# A helical minibinder against a Weeksellaceae peptidase

The starting design was an 88-residue minibinder that laid its first and third helices against a peptidase from Weeksellaceae. All structures and outcomes here were computed rather than measured, and real binding may differ.

Target sequence, possibly one domain of the protein: MSTHLYIATAKKQYGKLAKGMFVEIIIRNASRPPTQKEVIEAINKKYGEKIAVNGLSLFNFDIVKQ

Starting design: SEDQREYMEWVREQMDDFLNFVEKETGRSAKPFDKLIERLLKKLSKMSIRQAEKWMKEFFKVVDQIGKGTFEEFHNRFEEFVEEVESQ

On binder helix 1, Y7 and W10 lay against the target loop around R32 and P33, while D17 hydrogen-bonded to target S57 and the backbone of target L58. Binder F18, F21, F59, F60 and V63 gathered around the target's own F59. On helix 3, E53 and D64 formed salt bridges with target K65 and K11, respectively. Below, residues belong to the binder unless assigned to the target.

## Trial 1: F21W and D64Y

With F21W and D64Y, predicted affinity decreased sharply from that of the starting design. The larger ring at position 21 kept target F59 and reached target S57 and N60. Y64 rested against target K11 and K12 but could not form the salt bridge. Lost charge pairing or excess bulk may have outweighed the added contact.

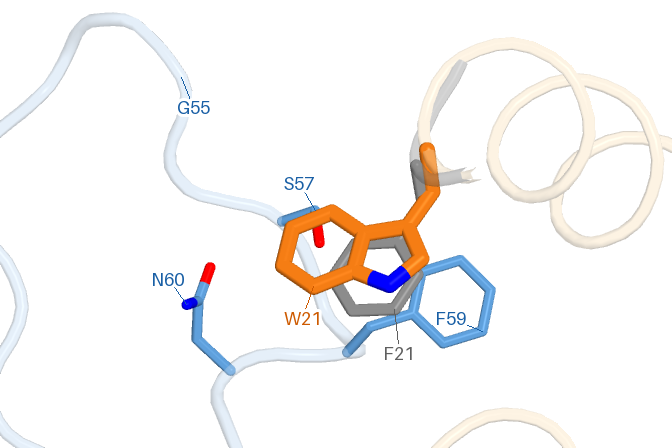
F21W, with the old side chain in gray, the new one in orange, and target G55, S57, F59 and N60 in blue. Here and below, any dashes link polar atoms that lie close in one sampled model; the text follows the consensus of the predictions, so the two can differ.

## Trial 2: F18L and D64I

The calculation strongly disfavored F18L with D64I. Leucine still met target F59, but isoleucine only grazed target K11, the aspartate's former partner, and F60 lost touch with target L58. Both charge pairing and nonpolar fit may have suffered.

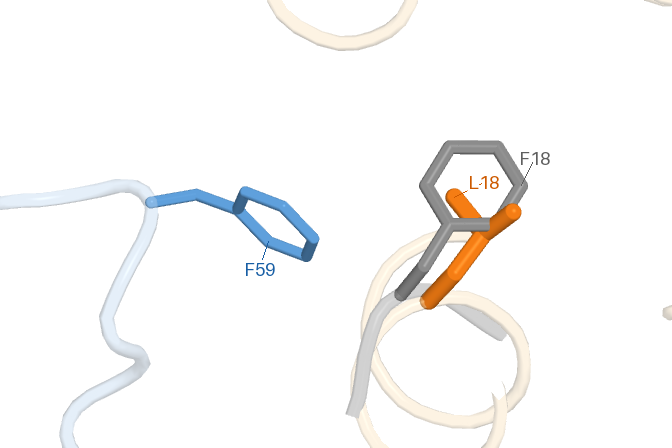
F18L beside target F59.

## Trial 3: E6L and W10K

The E6L and W10K variant was predicted to bind far more weakly and could not be placed reliably on the target. E6 had been peripheral, whereas W10 had covered target R32, P33 and T35 and hydrogen-bonded to that loop's backbone. Replacing its indole with a positive charge near an arginine seems the likelier cause.

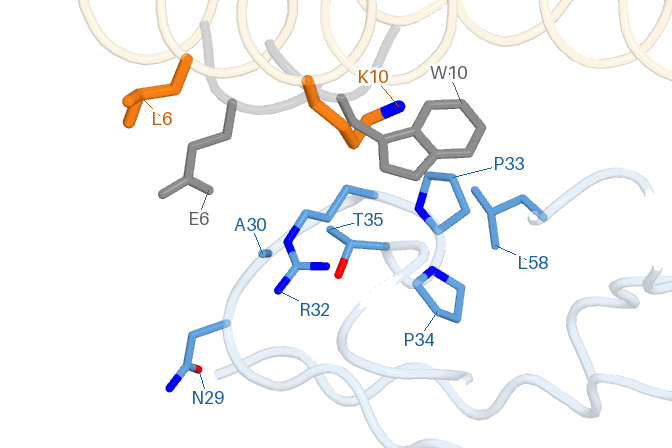
W10K and E6L with target residues including R32, P33, P34 and T35.

## Trial 4: E53D and V63F

E53D and V63F made the modelled interaction much weaker. No dependable arrangement emerged, leaving only the old contacts as clues: the shorter aspartate might not reach target K65, and phenylalanine might crowd target F59 where valine had fitted.

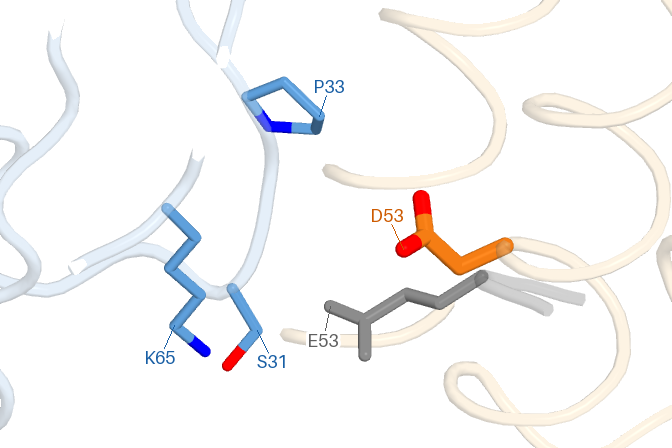
E53D with target S31, P33 and K65.

## Trial 5: K24T and F60M

Predicted affinity hardly changed with K24T and F60M, and neither was kept. Threonine gave up the lysine's hydrogen bond to the backbone of target G55, while methionine held target F59 but not target L58. Elsewhere, F21 gained target S57 and D3 left target S31. The lost contacts appeared dispensable in this combination.

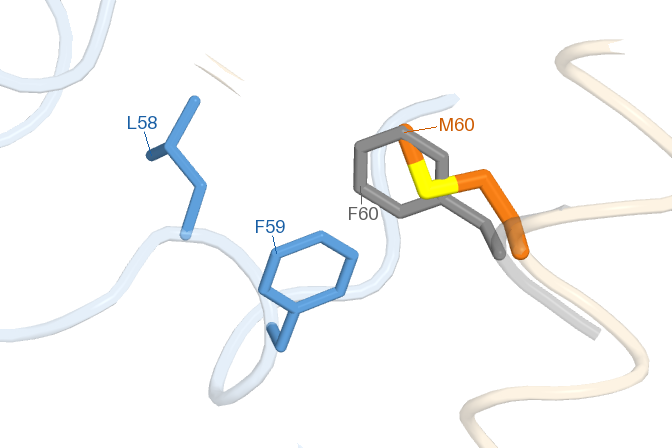
F60M beside target L58 and F59.

## Trial 6: Y7L and D17L

Y7L with D17L was heavily disfavored by the calculation, and the binder's placement became uncertain. Y7 had offered a flat ring to target R32 and P33, and D17 had hydrogen-bonded to target S57 and L58. Leucine supplies neither a ring nor a polar group, so either mutation could have been responsible.

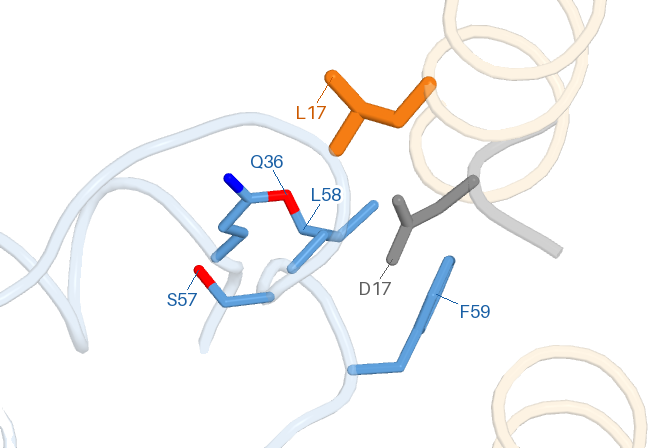
D17L with target Q36, S57, L58 and F59.

## Trial 7: F21R and D64A

Predicted affinity fell steeply with F21R and D64A, and no trustworthy complex was obtained. Arginine put a charge where a ring had met target F59, and alanine removed the acid paired with target K11. Both were plausible costs.

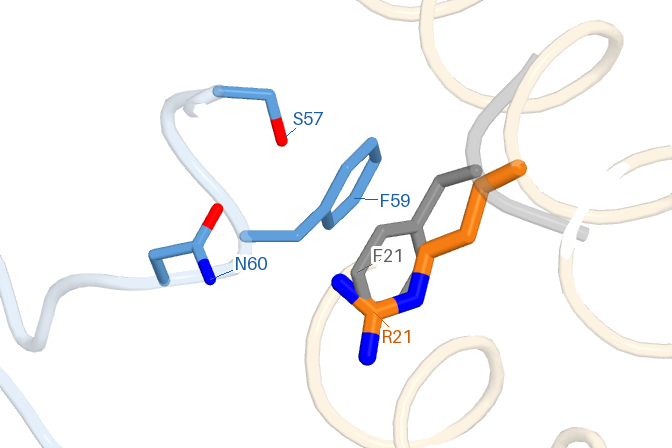
F21R with target S57, F59 and N60.

## Trial 8: W10F and F60Y

A design carrying W10F and F60Y was predicted to bind much more weakly. F10 still lay on target R32 and P33, but lost target T35 and, lacking the indole NH, the backbone hydrogen bonding. Y60 kept target F59 without target L58. Aromatic character alone was apparently insufficient at one or both positions.

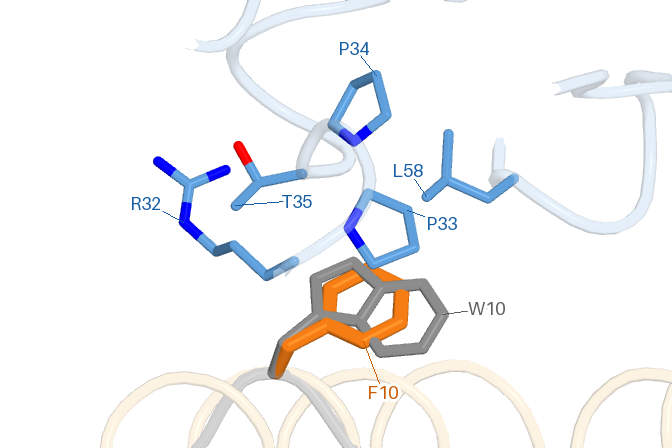
W10F with target R32, P33, P34, T35 and L58.

## Trial 9: D17L and K24Q

The modelled interaction got weaker with D17L and K24Q. Leucine touched target Q36 and L58 but lost the aspartate's hydrogen bonds, and glutamine merely brushed target G55. Since the K24 hydrogen bond had seemed expendable in trial 5, position 17 was the likelier source of the decline.

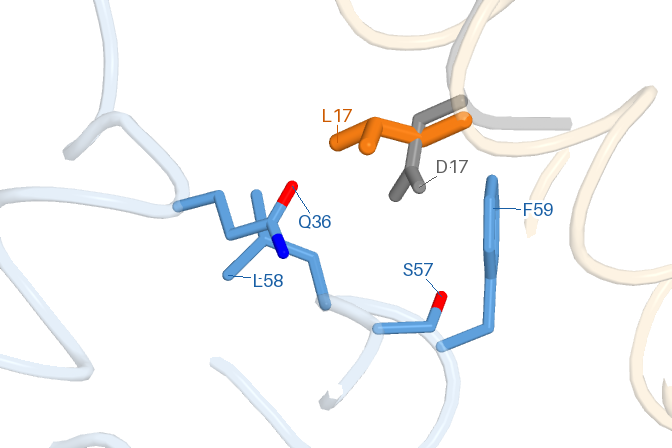
D17L among target Q36, S57, L58 and F59.

## Trial 10: E13T and D17T

E13T and D17T lowered predicted affinity. Position 13 lost only a glancing contact with target T35. T17 stayed against target F59 but no longer hydrogen-bonded to target S57 or L58, suggesting that a polar group here also needs suitable reach and direction.

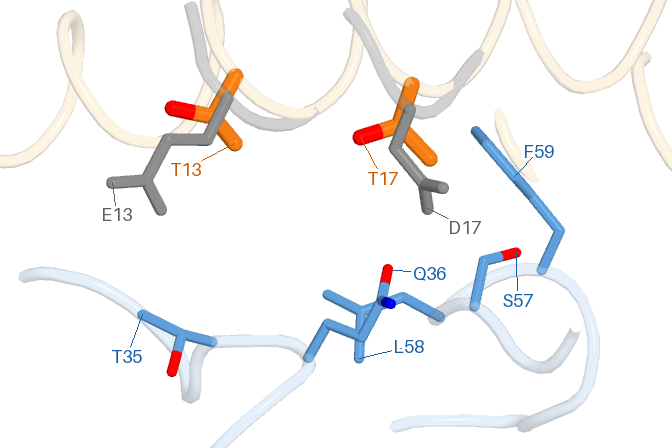
D17T and E13T with target T35, Q36, S57, L58 and F59.

## Trial 11: F59L and G67Y

With F59L and G67Y, the binder was predicted to bind more tightly, and it replaced the starting design as the best design so far. Binder L59 preserved the contact with target F59. Where glycine had made no lasting contact, tyrosine leaned on target K12 and hydrogen-bonded to target Y14. W10 and Q14 also gained target L58, and F21 gained target S57. The broader interface may explain the gain, though neither mutation was tested alone.

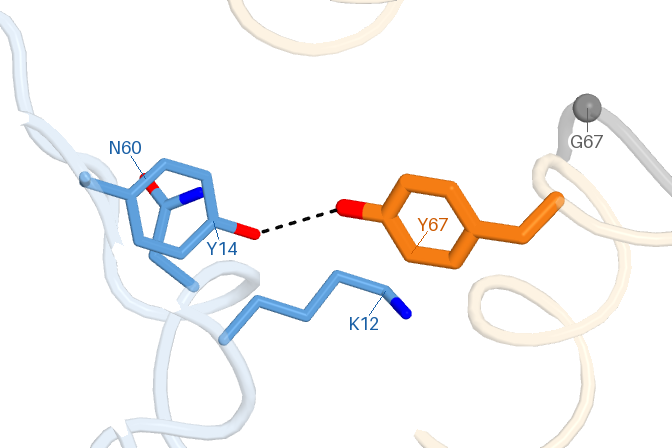
G67Y with target K12, Y14 and N60.

## Trial 12: E53D and V63L

Against the new best design so far, E53D and V63L greatly decreased predicted affinity. D53 lost the salt bridge to target K65. L63 still met target F59, but binder L59 no longer did, and W10 and Q14 left target L58. The larger side chain may have disturbed its neighbors, although E53D, shared with trial 4, was also suspect.

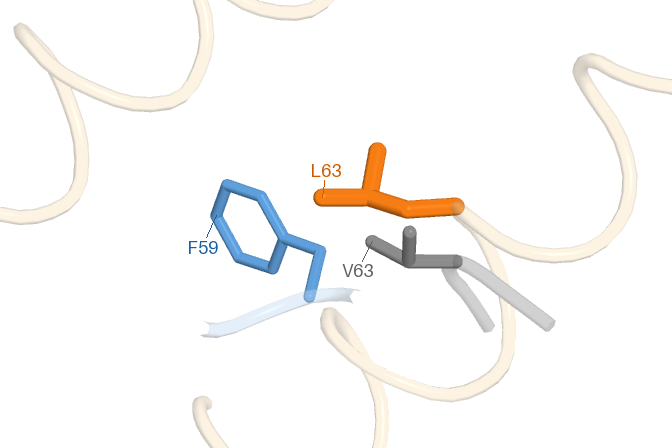
V63L beside target F59.

## Trial 13: D17Q and I49S

D17Q and I49S left the modelled interaction about as strong as before and were not adopted. Glutamine kept the hydrogen bond to the backbone of target L58, though not that to target S57, so a charge at position 17 seemed unnecessary. S49 lost a faint contact with target S31. The E53 salt bridge also vanished, which suggests that its loss alone did not explain trial 12.

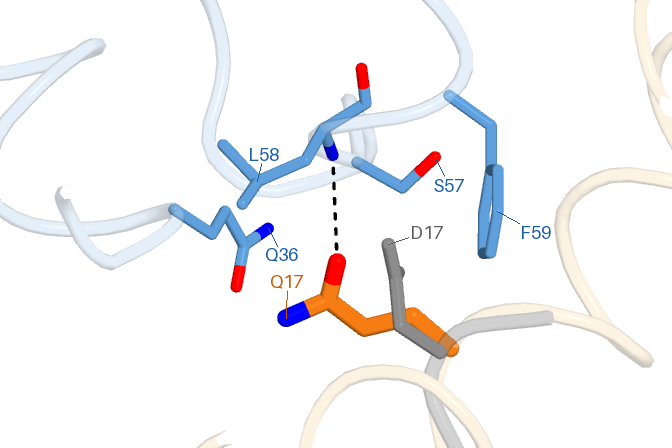
D17Q with target Q36, S57, L58 and F59.

## Trial 14: D3N and F60L

The pairing of D3N and F60L was predicted to bind far more weakly. N3 made fuller contact with target S31, while L60 retained target F59 and lost target L58. Methionine had lost that same contact without evident cost in trial 5, so the contacts do not explain this result.

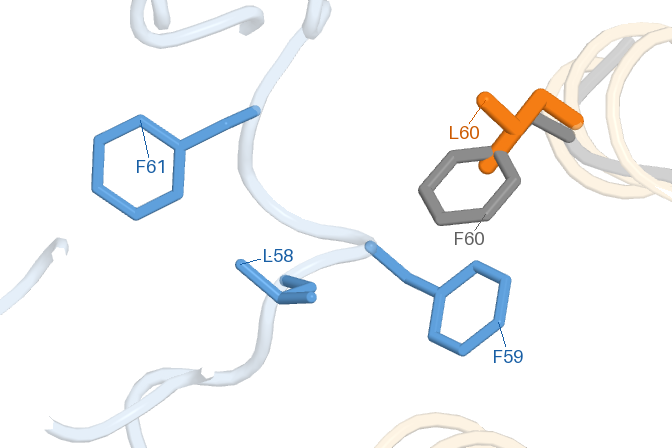
F60L with target L58, F59 and F61.

## Trial 15: E25T and V63M

The calculation was roughly indifferent to E25T and V63M, which were set aside. Threonine shed marginal contacts with target Y14 and N60, and methionine took over the valine's contact with target F59, perhaps helped by its flexibility. Hydrogen bonds from W10 and D17 to the target backbone at P33 and L58 lapsed, but both residues kept their other hydrogen bonding.

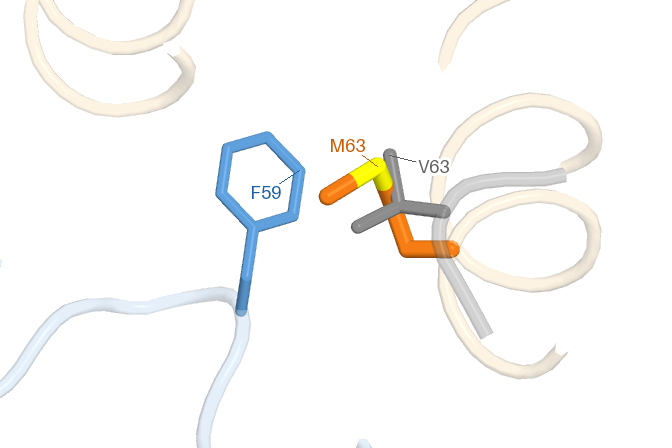
V63M beside target F59.

## Trial 16: E38K and A52L

Predicted affinity increased with E38K and A52L, and both were carried forward. Neither position 38 on helix 2 nor position 52 on helix 3 steadily touched the target, before or after. Elsewhere, E6 settled against target R32 and Y7 against target S31. An indirect effect on helix packing or overall charge is possible, but the contacts leave the cause open.

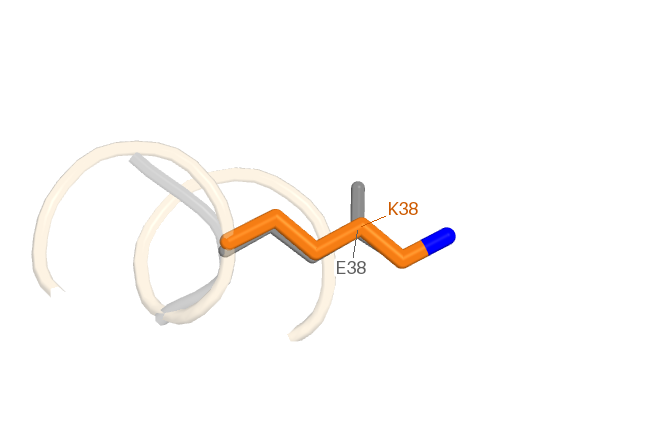
E38K, with no target residue near enough to be drawn.

## Trial 17: Q4H and F21Y

Q4H with F21Y was favored by the calculation and became the best design so far. Position 4 remained out of steady contact, and Y21 lay on target S57 and F59 as phenylalanine had. D3 gained a hydrogen bond to the backbone of target S31, D17 met target F59, and E25 formed a salt bridge with target K12. Meanwhile, E6 left target R32, and W10 and Q14 left target L58. A small shift in seating may have helped, and either mutation could have caused it.

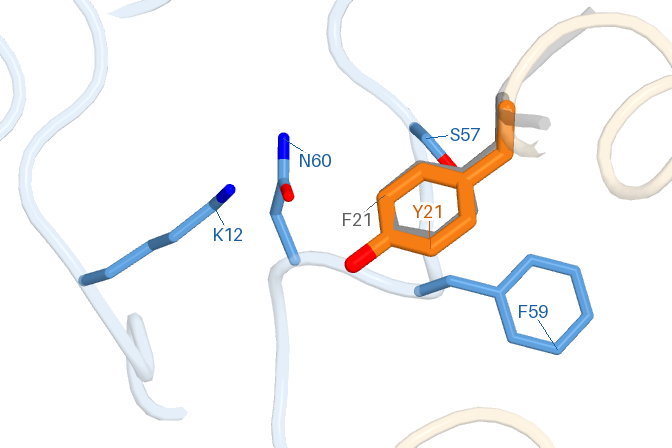
F21Y with target K12, S57, F59 and N60.

## Trial 18: D17N and E25W

D17N and E25W weakened the modelled interaction. Asparagine hydrogen-bonded to target Q36 instead of target S57 and L58, and tryptophan traded the salt bridge with target K12 for a fleeting touch on target Y14. New contacts elsewhere, including W10 with target L58, apparently did not repay these polar losses.

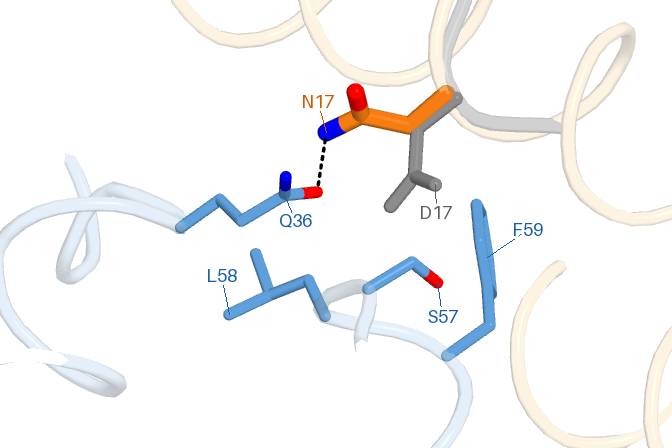
D17N with target Q36, S57, L58 and F59.

## The final design and what the target wants

The best design overall came from trial 17. It carried Q4H, F21Y, E38K, A52L, F59L and G67Y, and was predicted to bind far more tightly than the start, with a confidently modelled interface.

Final design: SEDHREYMEWVREQMDDFLNYVEKETGRSAKPFDKLIKRLLKKLSKMSIRQLEKWMKELFKVVDQIYKGTFEEFHNRFEEFVEEVESQ

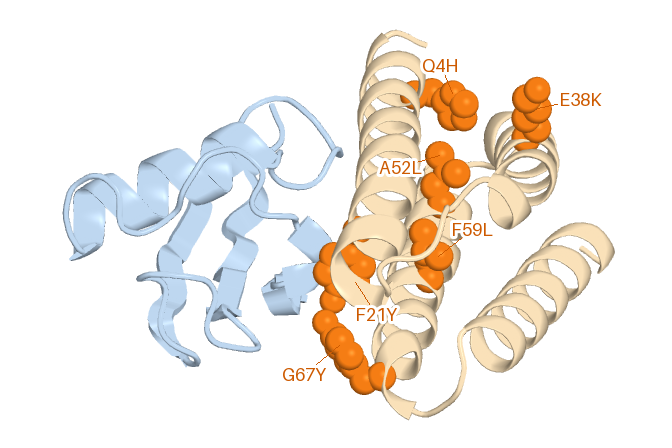
The final complex, with the target in pale blue, the binder in pale orange, and side chains that differ from the start as orange spheres.

The predictions favor a largely nonpolar cradle for target F59, built from F18, Y21, L59, F60 and V63, together with Y7 and the hydrogen-bonding indole of W10 on the target loop around P33. At position 17 they favor a side chain that hydrogen-bonds to target S57 or the backbone of target L58, as aspartate and glutamine did. Acids at 25, 53 and 64 complement target K12, K65 and K11. Y67 arrived with a predicted gain, but its contacts were not among those of the final interface.

Because mutations came in pairs, individual cautions remain inferences. The predictions argue against replacing W10 or D64, shortening E53, or placing leucine, threonine or asparagine at 17. Within the cradle, designs with methionine at 60 or 63 were tolerated, whereas those with leucine at 18, 60 or 63, tryptophan or arginine at 21, tyrosine at 60 or phenylalanine at 63 were disfavored. Shape appears to matter there as well as hydrophobicity.